# Reading mutations at a nanobody interface with RsfS

The target is the ribosomal silencing factor RsfS from Eubacteriales: MSKISVLEIAAKALNDKKATDLYAVKISDLTIIADYFLLATATSTTHVRALVNAVEEALEKVGIQPHHVEGKATGWILLDYGDTVIHVFTKEAREYYQLERLWNDGEKIDLAKILETAQEAE

The starting binder is a 119-residue nanobody: QVQLVESGGGLVQAGGSLRLSCAASGSTFSDAIMGWYRQAPGKQRELVATIISSVVIHYADSVKGRFTISRDNAKNTVYLQMNSLKPEDTAVYYCRHELFLDGEPYDYWGQGTQVTVSS

Computed backbone of the complex, before any changes:
């Protein structure tokens, strides 16, 4: 499975389950392991878990398992798929951490284009 | 309340190494984002490194390849290994703790430790 396919499948699953503020960036930093970060916002902690379950289920259908899944305090779950790391936040946690600032110089991925293509391929 | 105590600073010649430590108390340490910042005289405080998890780490461009951040959750301690030090690395280095828990921010800074790199 190509690296972008994990990102595409995850983004589609998050979008289908009504995540907001989807944000993806390609990392070109040799000092970190992941190639892509994908961030999504949920309305509640219950919605965070539903989004995480949707991503895990979608990737499992194509034979991909996470390296690990980590709950970070209230309203944030991190899914580590190796080359792609997915962050699901409640809005309040997203606003507090503002993680996308750390990789401002990464290549922003056009998710609208990816989601259009993924829908057509279904 | 979280208290952060930095140590390991000092005077070193260019090309040398130092290891900074930051011990945290009163925290759910493993859940927190830990980071190192620095401030040189007359400059704004700048991010040096942040550790979110063992696989999600960020470094400022000026230190990539020379500095390594790590954490030991059993000891509630975050480290900054600084190699190939340059005079430009001279600054007070601060540890930062960031945690959002049950709707409340827990954002703390240490007192800082001086690093001086002579040419």
């Amino acid at each position: 499975m190509s690296k972008i396919s994990v990102l595409e499948i995850a983004a589609k699953a998050l979008n289908d389950k009504k995540a907001t503020d989807l944000y993806a960036v390609k990392i070109s930093d040799l000092t970190i392991i992941a190639d892509y970060f994908l961030l999504a916002t949920a309305t509640s902690t219950t919605h965070v878990r539903a989004l995480v379950n949707a991503v895990e289920e979608a990737l499992e259908k194509v034979g991909i398992q996470p390296h690990h899944v980590e709950g970070k305090a209230t309203g944030w779950i991190l899914l580590d798929y190796g080359d792609t790391v997915i962050h699901v936040f409640t809005k309040e946690a997203r606003e507090y951490y503002q993680l996308e600032r750390l990789w401002n110089d990464g290549e922003k991925i056009d998710l609208a284009k990816i989601l259009e293509t993924a829908q057509e391929a279904e | 309340q979280v208290q952060l105590v930095e140590s390991g600073g000092g005077l070193v010649q260019a090309g040398g190494s130092l290891r900074l430590s930051c011990a945290a108390s009163g925290s759910t340490f493993s859940d927190a984002i830990m980071g190192w910042y620095r401030q040189a005289p007359g400059k704004q405080r700048e991010l040096v490194a942040t550790i979110i998890s063992s696989v999600v780490i960020h470094y400022a461009d000026s230190v990539k390849g020379r500095f390594t951040i790590s954490r030991d959750n059993a000891k509630n301690t975050v480290y900054l290994q600084m190699n190939s030090l340059k005079p430009e690395d001279t600054a007070v280095y601060y540890c930062r703790h960031e945690l959002f828990l049950d709707g409340e921010p827990y954002d703390y800074w240490g007192q800082g430790t001086q690093v001086t790199v002579s040419s």

Residues are numbered sequentially along each chain, without an antibody numbering scheme. Every structure here is predicted, and every binding outcome is inferred from those models rather than measured.

The site combines a hydrophobic patch, including target Phe37, Trp76, Leu99, Leu102 and Trp103, with the helical tyrosines Tyr96 and Tyr97. At the start, the nanobody's CDR2 loop covers the patch, CDR3 meets the tyrosines, and Ile33 of CDR1 touches both areas. Each step mutates the parent sequence, meaning the best design so far.

## Step 1: Positions 50, 58 and 98

CDR2 receives valine in place of Thr50 and tyrosine in place of His58, while CDR3 receives arginine in place of Glu98. Predicted binding is improved, and all three mutations are carried forward.

Arg98 packs against target Tyr96 as the glutamate did, and adds hydrogen bonds to the backbone of Tyr96 and Tyr97. Arginine can donate to backbone carbonyls, which glutamate cannot. Tyr58 stays against target Leu102 and Trp103 but loses histidine's hydrogen bond, and Val50 makes no lasting contact. The arginine is a plausible source of the gain, though this step does not isolate it.

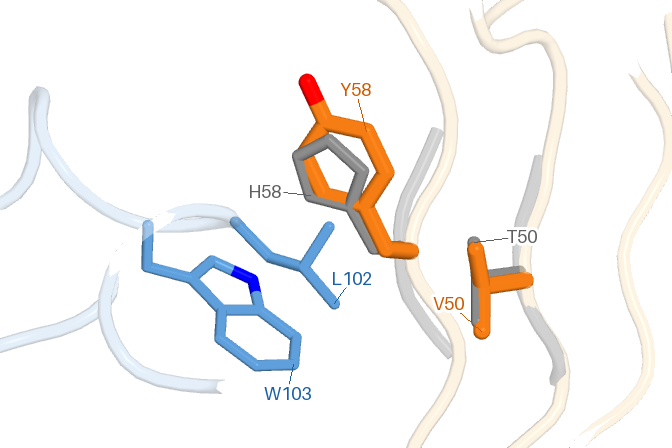
Tyrosine in place of His58 and valine in place of Thr50 near target Leu102 and Trp103, with old side chains gray, new ones orange and target residues blue. These views use one predicted model apiece and draw its polar contacts as dashes; the discussion ignores those that don't recur across predictions.

## Step 2: Positions 57, 99 and 105

Threonine in place of Ile57 in CDR2, with arginine in place of Leu99 and serine in place of Pro105 in CDR3, is expected to hurt. The parent sequence stays.

Binder Leu99 touches target Ala73 and makes a backbone hydrogen bond to target Tyr96; arginine keeps neither contact. Binder Asp102 also loses a backbone bond to target Thr74. Contacts at positions 57 and 105 change little, so a loosened CDR3 may be the cause.

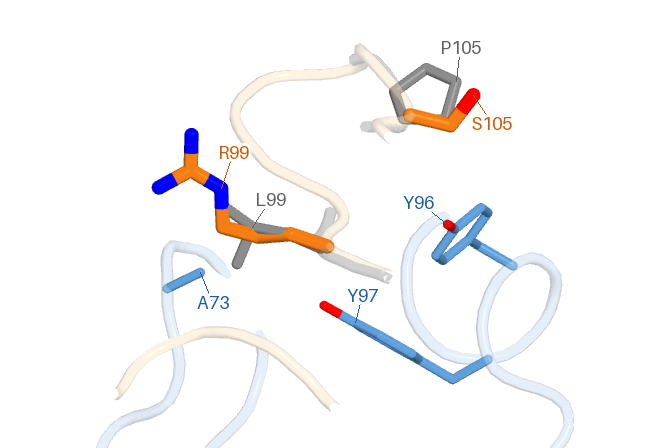
Arginine in place of Leu99 and serine in place of Pro105, with target Ala73, Tyr96 and Tyr97.

## Step 3: Position 52

Glycine in place of Ile52 in CDR2 is predicted to destabilize the complex severely and is dropped.

The isoleucine rests against target Trp76, Leu99 and Trp103, whereas glycine only grazes target Glu70. The nanobody shifts, and its Val56 leaves target Phe37 and Trp103. Binder Ser53 and Ser54 gain hydrogen bonds to Glu70, but these apparently cannot make up for the lost hydrophobic burial.

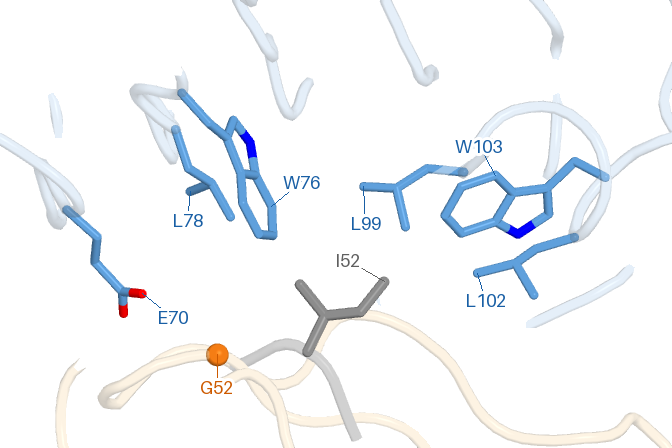
Glycine in place of Ile52, with target Glu70, Trp76, Leu99 and Trp103.

## Step 4: Positions 99, 101 and 106

CDR3 takes proline in place of Leu99, phenylalanine in place of Leu101 and valine in place of Tyr106. Predicted binding is greatly reduced, so none is kept.

Phe101 packs along the target helix from Glu92 to Tyr97, whereas the leucine had only faint contacts. Position 99 moves its backbone bond from target Tyr96 to Tyr97, and position 106 remains marginal. Meanwhile the pose changes, separating binder Ile52 from target Lys72 and Leu99. Proline's rigid backbone may contribute to a rearrangement that costs more than the new packing returns.

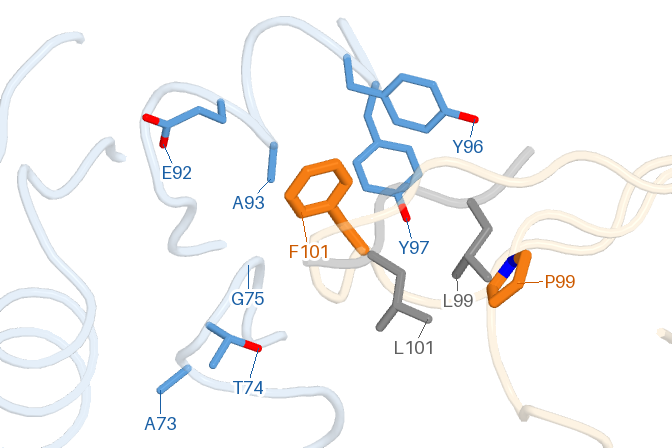
Phenylalanine in place of Leu101 and proline in place of Leu99, with target Ala73, Glu92, Ala93, Tyr96 and Tyr97.

## Step 5: Positions 53 and 100

Tyrosine in place of Ser53 in CDR2 and leucine in place of Phe100 in CDR3 are together predicted to stabilize the complex. Both enter the parent sequence.

The serine scarcely reaches the target, but the larger tyrosine lies against target Glu70 and Gly71. Leu100 preserves phenylalanine's contacts with target Glu92, Ala93, Tyr96 and Tyr97, suggesting that a ring is unnecessary there. The nanobody resettles: its Val55 gains target Leu78 and Val85, while its Ile52 gives up target Lys72 and Leu99. Either mutation, or both, could account for the gain.

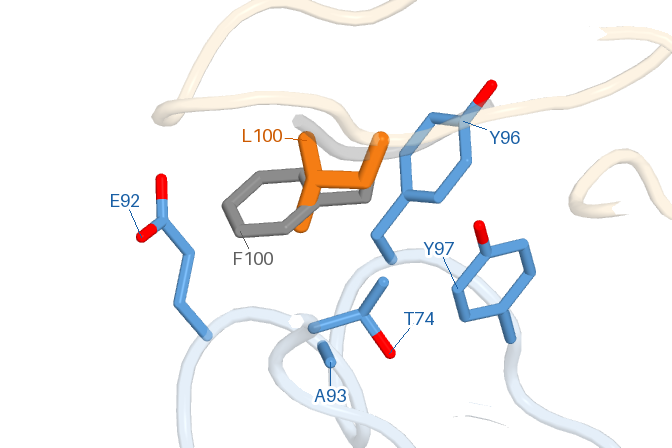
Leucine in place of Phe100, with target Glu92, Ala93, Tyr96 and Tyr97.

## Step 6: Positions 57, 98 and 100

This step puts tryptophan in place of Ile57, isoleucine in place of Arg98 and tryptophan in place of Leu100. The combination is expected to hurt badly and is discarded.

In the parent sequence, Ile57 now nestles against target Phe37, Leu99 and Leu102, while binder Arg98 and Leu100 hold the tyrosine-bearing helix. The mutant cannot be placed reliably, so its contacts are unknown. Crowding by the tryptophans and loss of arginine's hydrogen bond are possible causes.

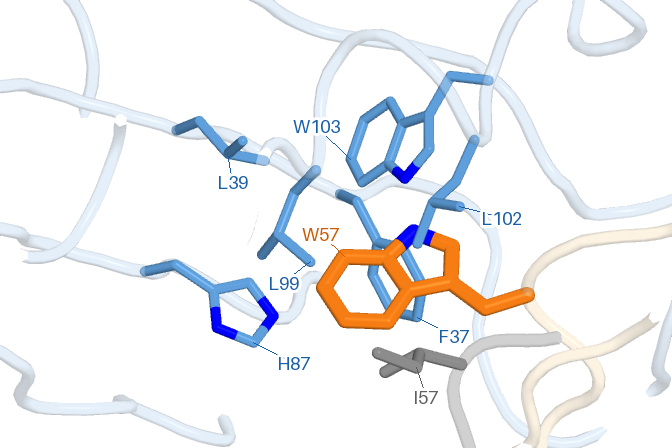
The site of tryptophan in place of Ile57, with target Phe37, Leu99, Leu102 and Trp103.

## Step 7: Positions 57, 58 and 103

With threonine in place of Ile57, tryptophan in place of Tyr58 and serine in place of Gly103, predicted binding is sharply reduced. The parent sequence stands.

Smaller and more polar, Thr57 loses isoleucine's hydrophobic packing and its backbone bond to target Trp103. Trp58 adds contact with that residue and a hydrogen bond to target Leu102, while Ser103 in CDR3 has no stable partner. The binder also shifts, breaking the bond from its Arg98 to target Tyr96. These losses seem to outweigh the gains.

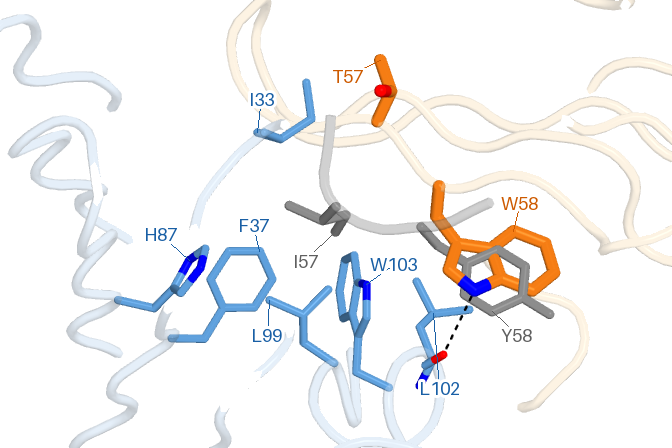
Threonine in place of Ile57 and tryptophan in place of Tyr58, with target Phe37, Leu99, Leu102 and Trp103.

## Step 8: Position 54

Asparagine in place of Ser54 in CDR2 leaves predicted binding essentially unchanged, and serine is retained.

Serine only brushes target His68, and asparagine finds no consistent contact. Exchanging small polar residues at the rim plausibly leaves little to gain or lose.

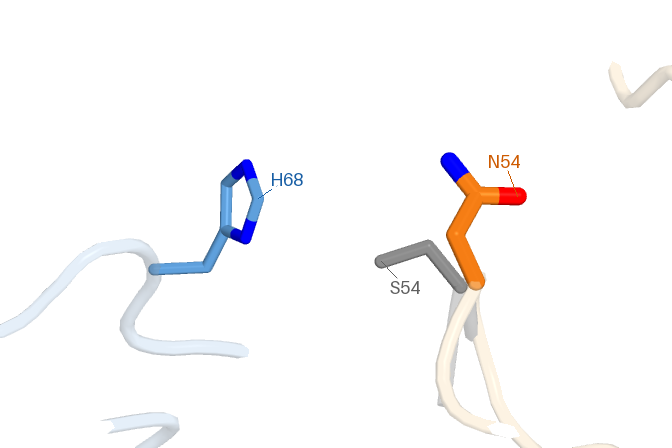
Asparagine in place of Ser54, with target His68.

## Step 9: Position 56

Leucine in place of Val56 in CDR2 is predicted to destabilize the complex and is not adopted.

Valine touches target Ile33, while the longer leucine reaches target Phe37, Leu78 and Val85. However, binder Val55 and Ile57 lose their hold on those same three residues. Despite some gains elsewhere, leucine appears to displace its neighbours.

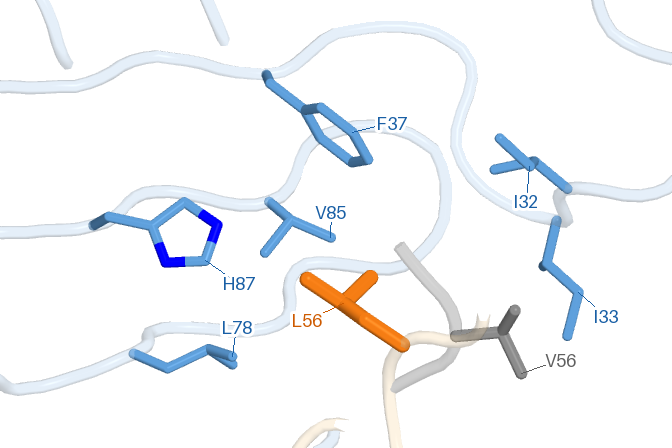
Leucine in place of Val56, with target Ile33, Phe37, Leu78 and Val85.

## Step 10: Position 103

Glutamate in place of Gly103 in CDR3 is expected to hurt greatly, so glycine stays.

Glycine lightly touches target Glu92; glutamate makes no steady contact. Binder Leu100 trades target Glu92 for Trp76, and binder Arg98 loses its bond to target Tyr96. Repulsion from Glu92 may be responsible, or the loop may need glycine's flexibility, which would also fit step 7.

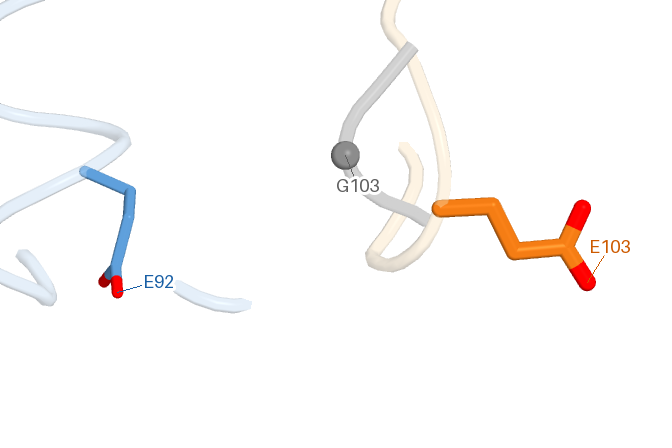
Glutamate in place of Gly103, with target Glu92.

## Step 11: Position 98

With phenylalanine in place of Arg98, predicted binding is much reduced, and the mutation is rejected.

The ring packs against target Tyr96 and Tyr97 but cannot reproduce arginine's hydrogen bond to the Tyr96 backbone. This single mutation suggests that the bond, or the positive charge, supplies something packing cannot.

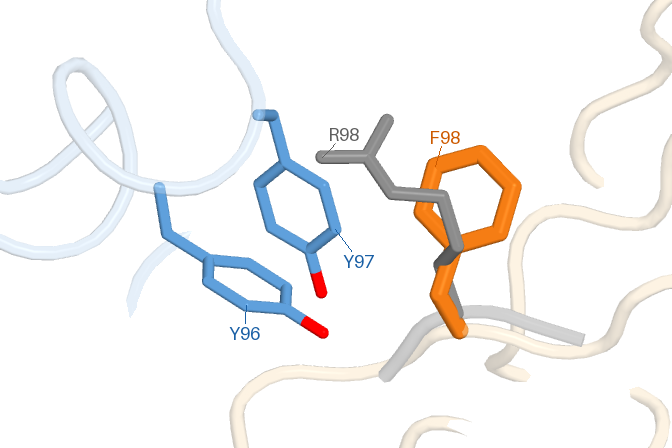
Phenylalanine in place of Arg98, with target Tyr96 and Tyr97.

## Step 12: Positions 33, 58 and 98

Threonine in place of Ile33, lysine in place of Tyr58 and proline in place of Arg98 are predicted to destabilize the complex strongly. None is carried forward.

The original residues span all three CDRs, with Ile33 and Arg98 against target Tyr97 and Tyr58 against target Leu102. No dependable pose emerges for the mutant, so contacts cannot show which change matters most.

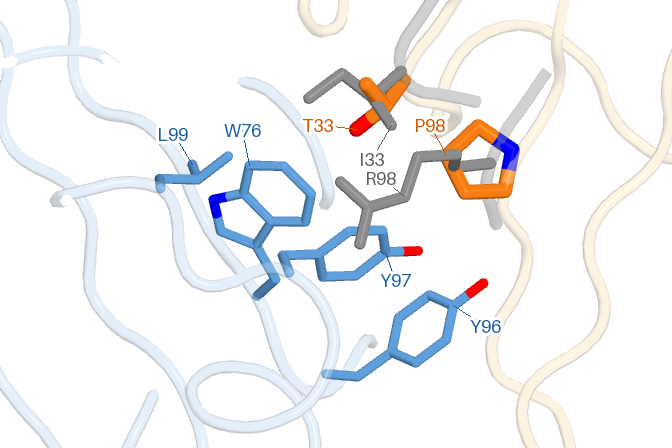
The sites of threonine in place of Ile33 and proline in place of Arg98, with target Trp76, Tyr96 and Tyr97.

## Step 13: Position 54

Histidine in place of Ser54 is expected to help, and it joins the parent sequence.

Serine's faint touch on target His68 gives way to no persistent contact, and binder Val56 loses target Ile33. The contacts do not explain this gain, or why histidine differs from asparagine.

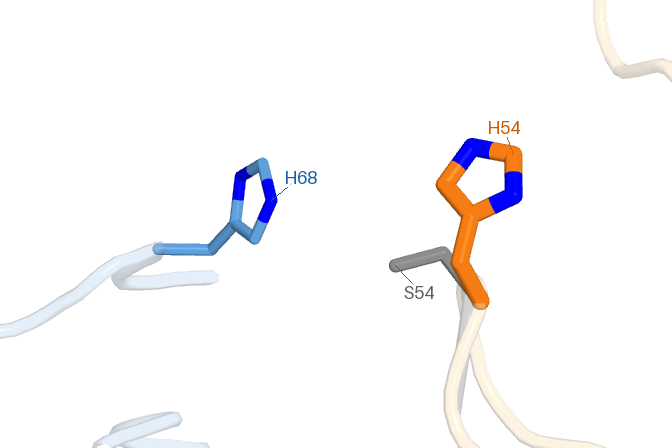
Histidine in place of Ser54, with target His68.

## Step 14: Positions 52 and 100

The mutations are methionine in place of Ile52 and aspartate in place of Leu100. Predicted binding is steeply reduced, and both are dropped.

Met52 keeps contact with target Trp76 and adds Leu78. Asp100 holds on to the target tyrosines but loses Glu92 and Ala93, and binder Tyr59 leaves target Ile32. A carboxylate against a largely nonpolar surface near Glu92 is the likelier problem, although methionine is not tested alone.

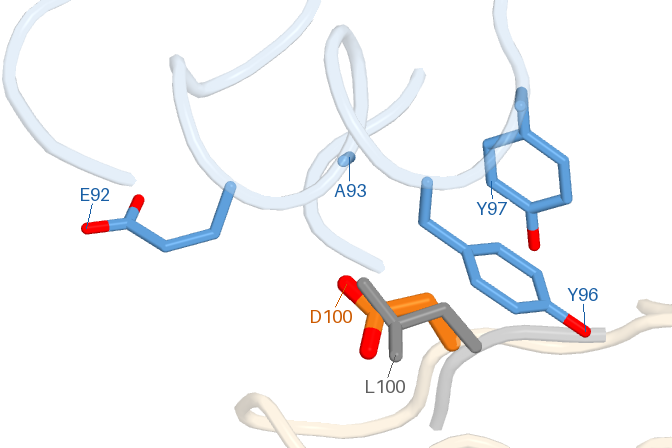
Aspartate in place of Leu100, with target Glu92, Ala93, Tyr96 and Tyr97.

## Step 15: Positions 58 and 107

Lysine in place of Tyr58, paired with asparagine in place of Asp107, is expected to hurt severely. The parent sequence is kept.

Tyr58 covers target Leu102, while Asp107 in CDR3 only skims target Tyr96. Neither replacement holds a contact. Losing the ring against leucine is probably the larger cost, though the two effects are not separated.

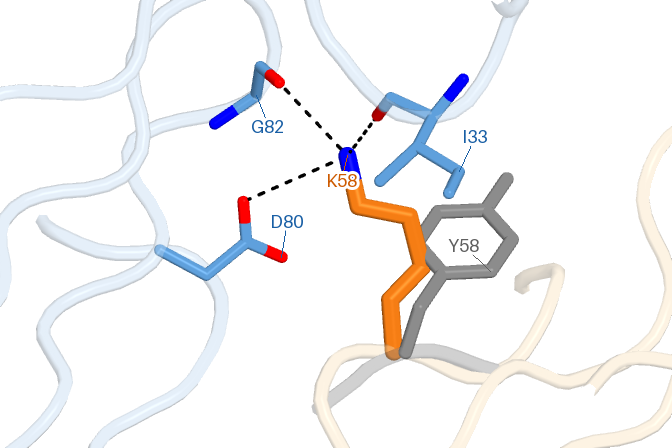
Lysine in place of Tyr58, with the old binder laid onto the new pose and target Ile33, Asp80 and Gly82 drawn.

## The resulting design

The best design comes from step 13: QVQLVESGGGLVQAGGSLRLSCAASGSTFSDAIMGWYRQAPGKQRELVAVIIYHVVIYYADSVKGRFTISRDNAKNTVYLQMNSLKPEDTAVYYCRHRLLLDGEPYDYWGQGTQVTVSS

It carries Val50, Tyr53, His54, Tyr58, Arg98 and Leu100. Predicted binding is greatly improved over the start, and the interface is modelled with confidence.

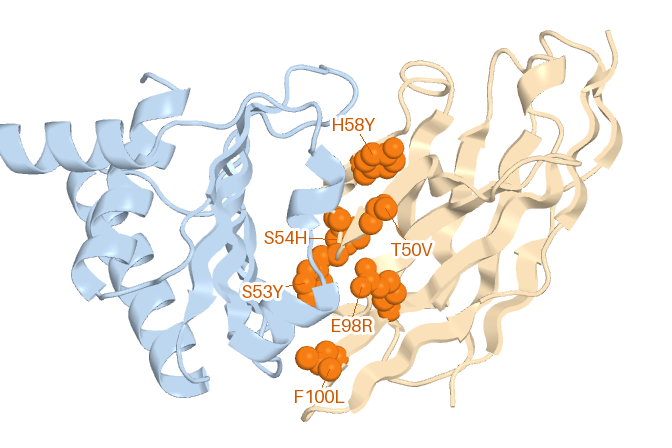
The whole final complex, with the target pale blue, the binder pale orange and side chains that differ from the start as orange spheres.

## What RsfS wants from a binder

The predictions favor a hydrophobic CDR2: Ile52 against target Trp76, Val55 against target Phe37 and Leu78, and Ile57 against target Phe37, Leu99 and Leu102. Binder tyrosines border this core, with Tyr53 at target Glu70 and Gly71, Tyr58 at target Leu102, and Tyr59 at target Thr31 and Ile32. Framework Lys64 forms a salt bridge with target Asp29, though its value is untested.

Along the helix bearing target Tyr96 and Tyr97, the models favor arginine at binder position 98 to bond with the backbone and a nonpolar side chain at 100, supported by binder Ile33 and Pro105. They also prefer histidine at 54, for reasons that remain unclear.

The predictions argue against removing the side chain at 52, lengthening Val56, exchanging Arg98 for a nonpolar ring or putting glutamate at 103. Less directly, they disfavor charged residues at 58 and 100 and replacing binder Leu99. A new contact is best judged together with what its neighbours lose.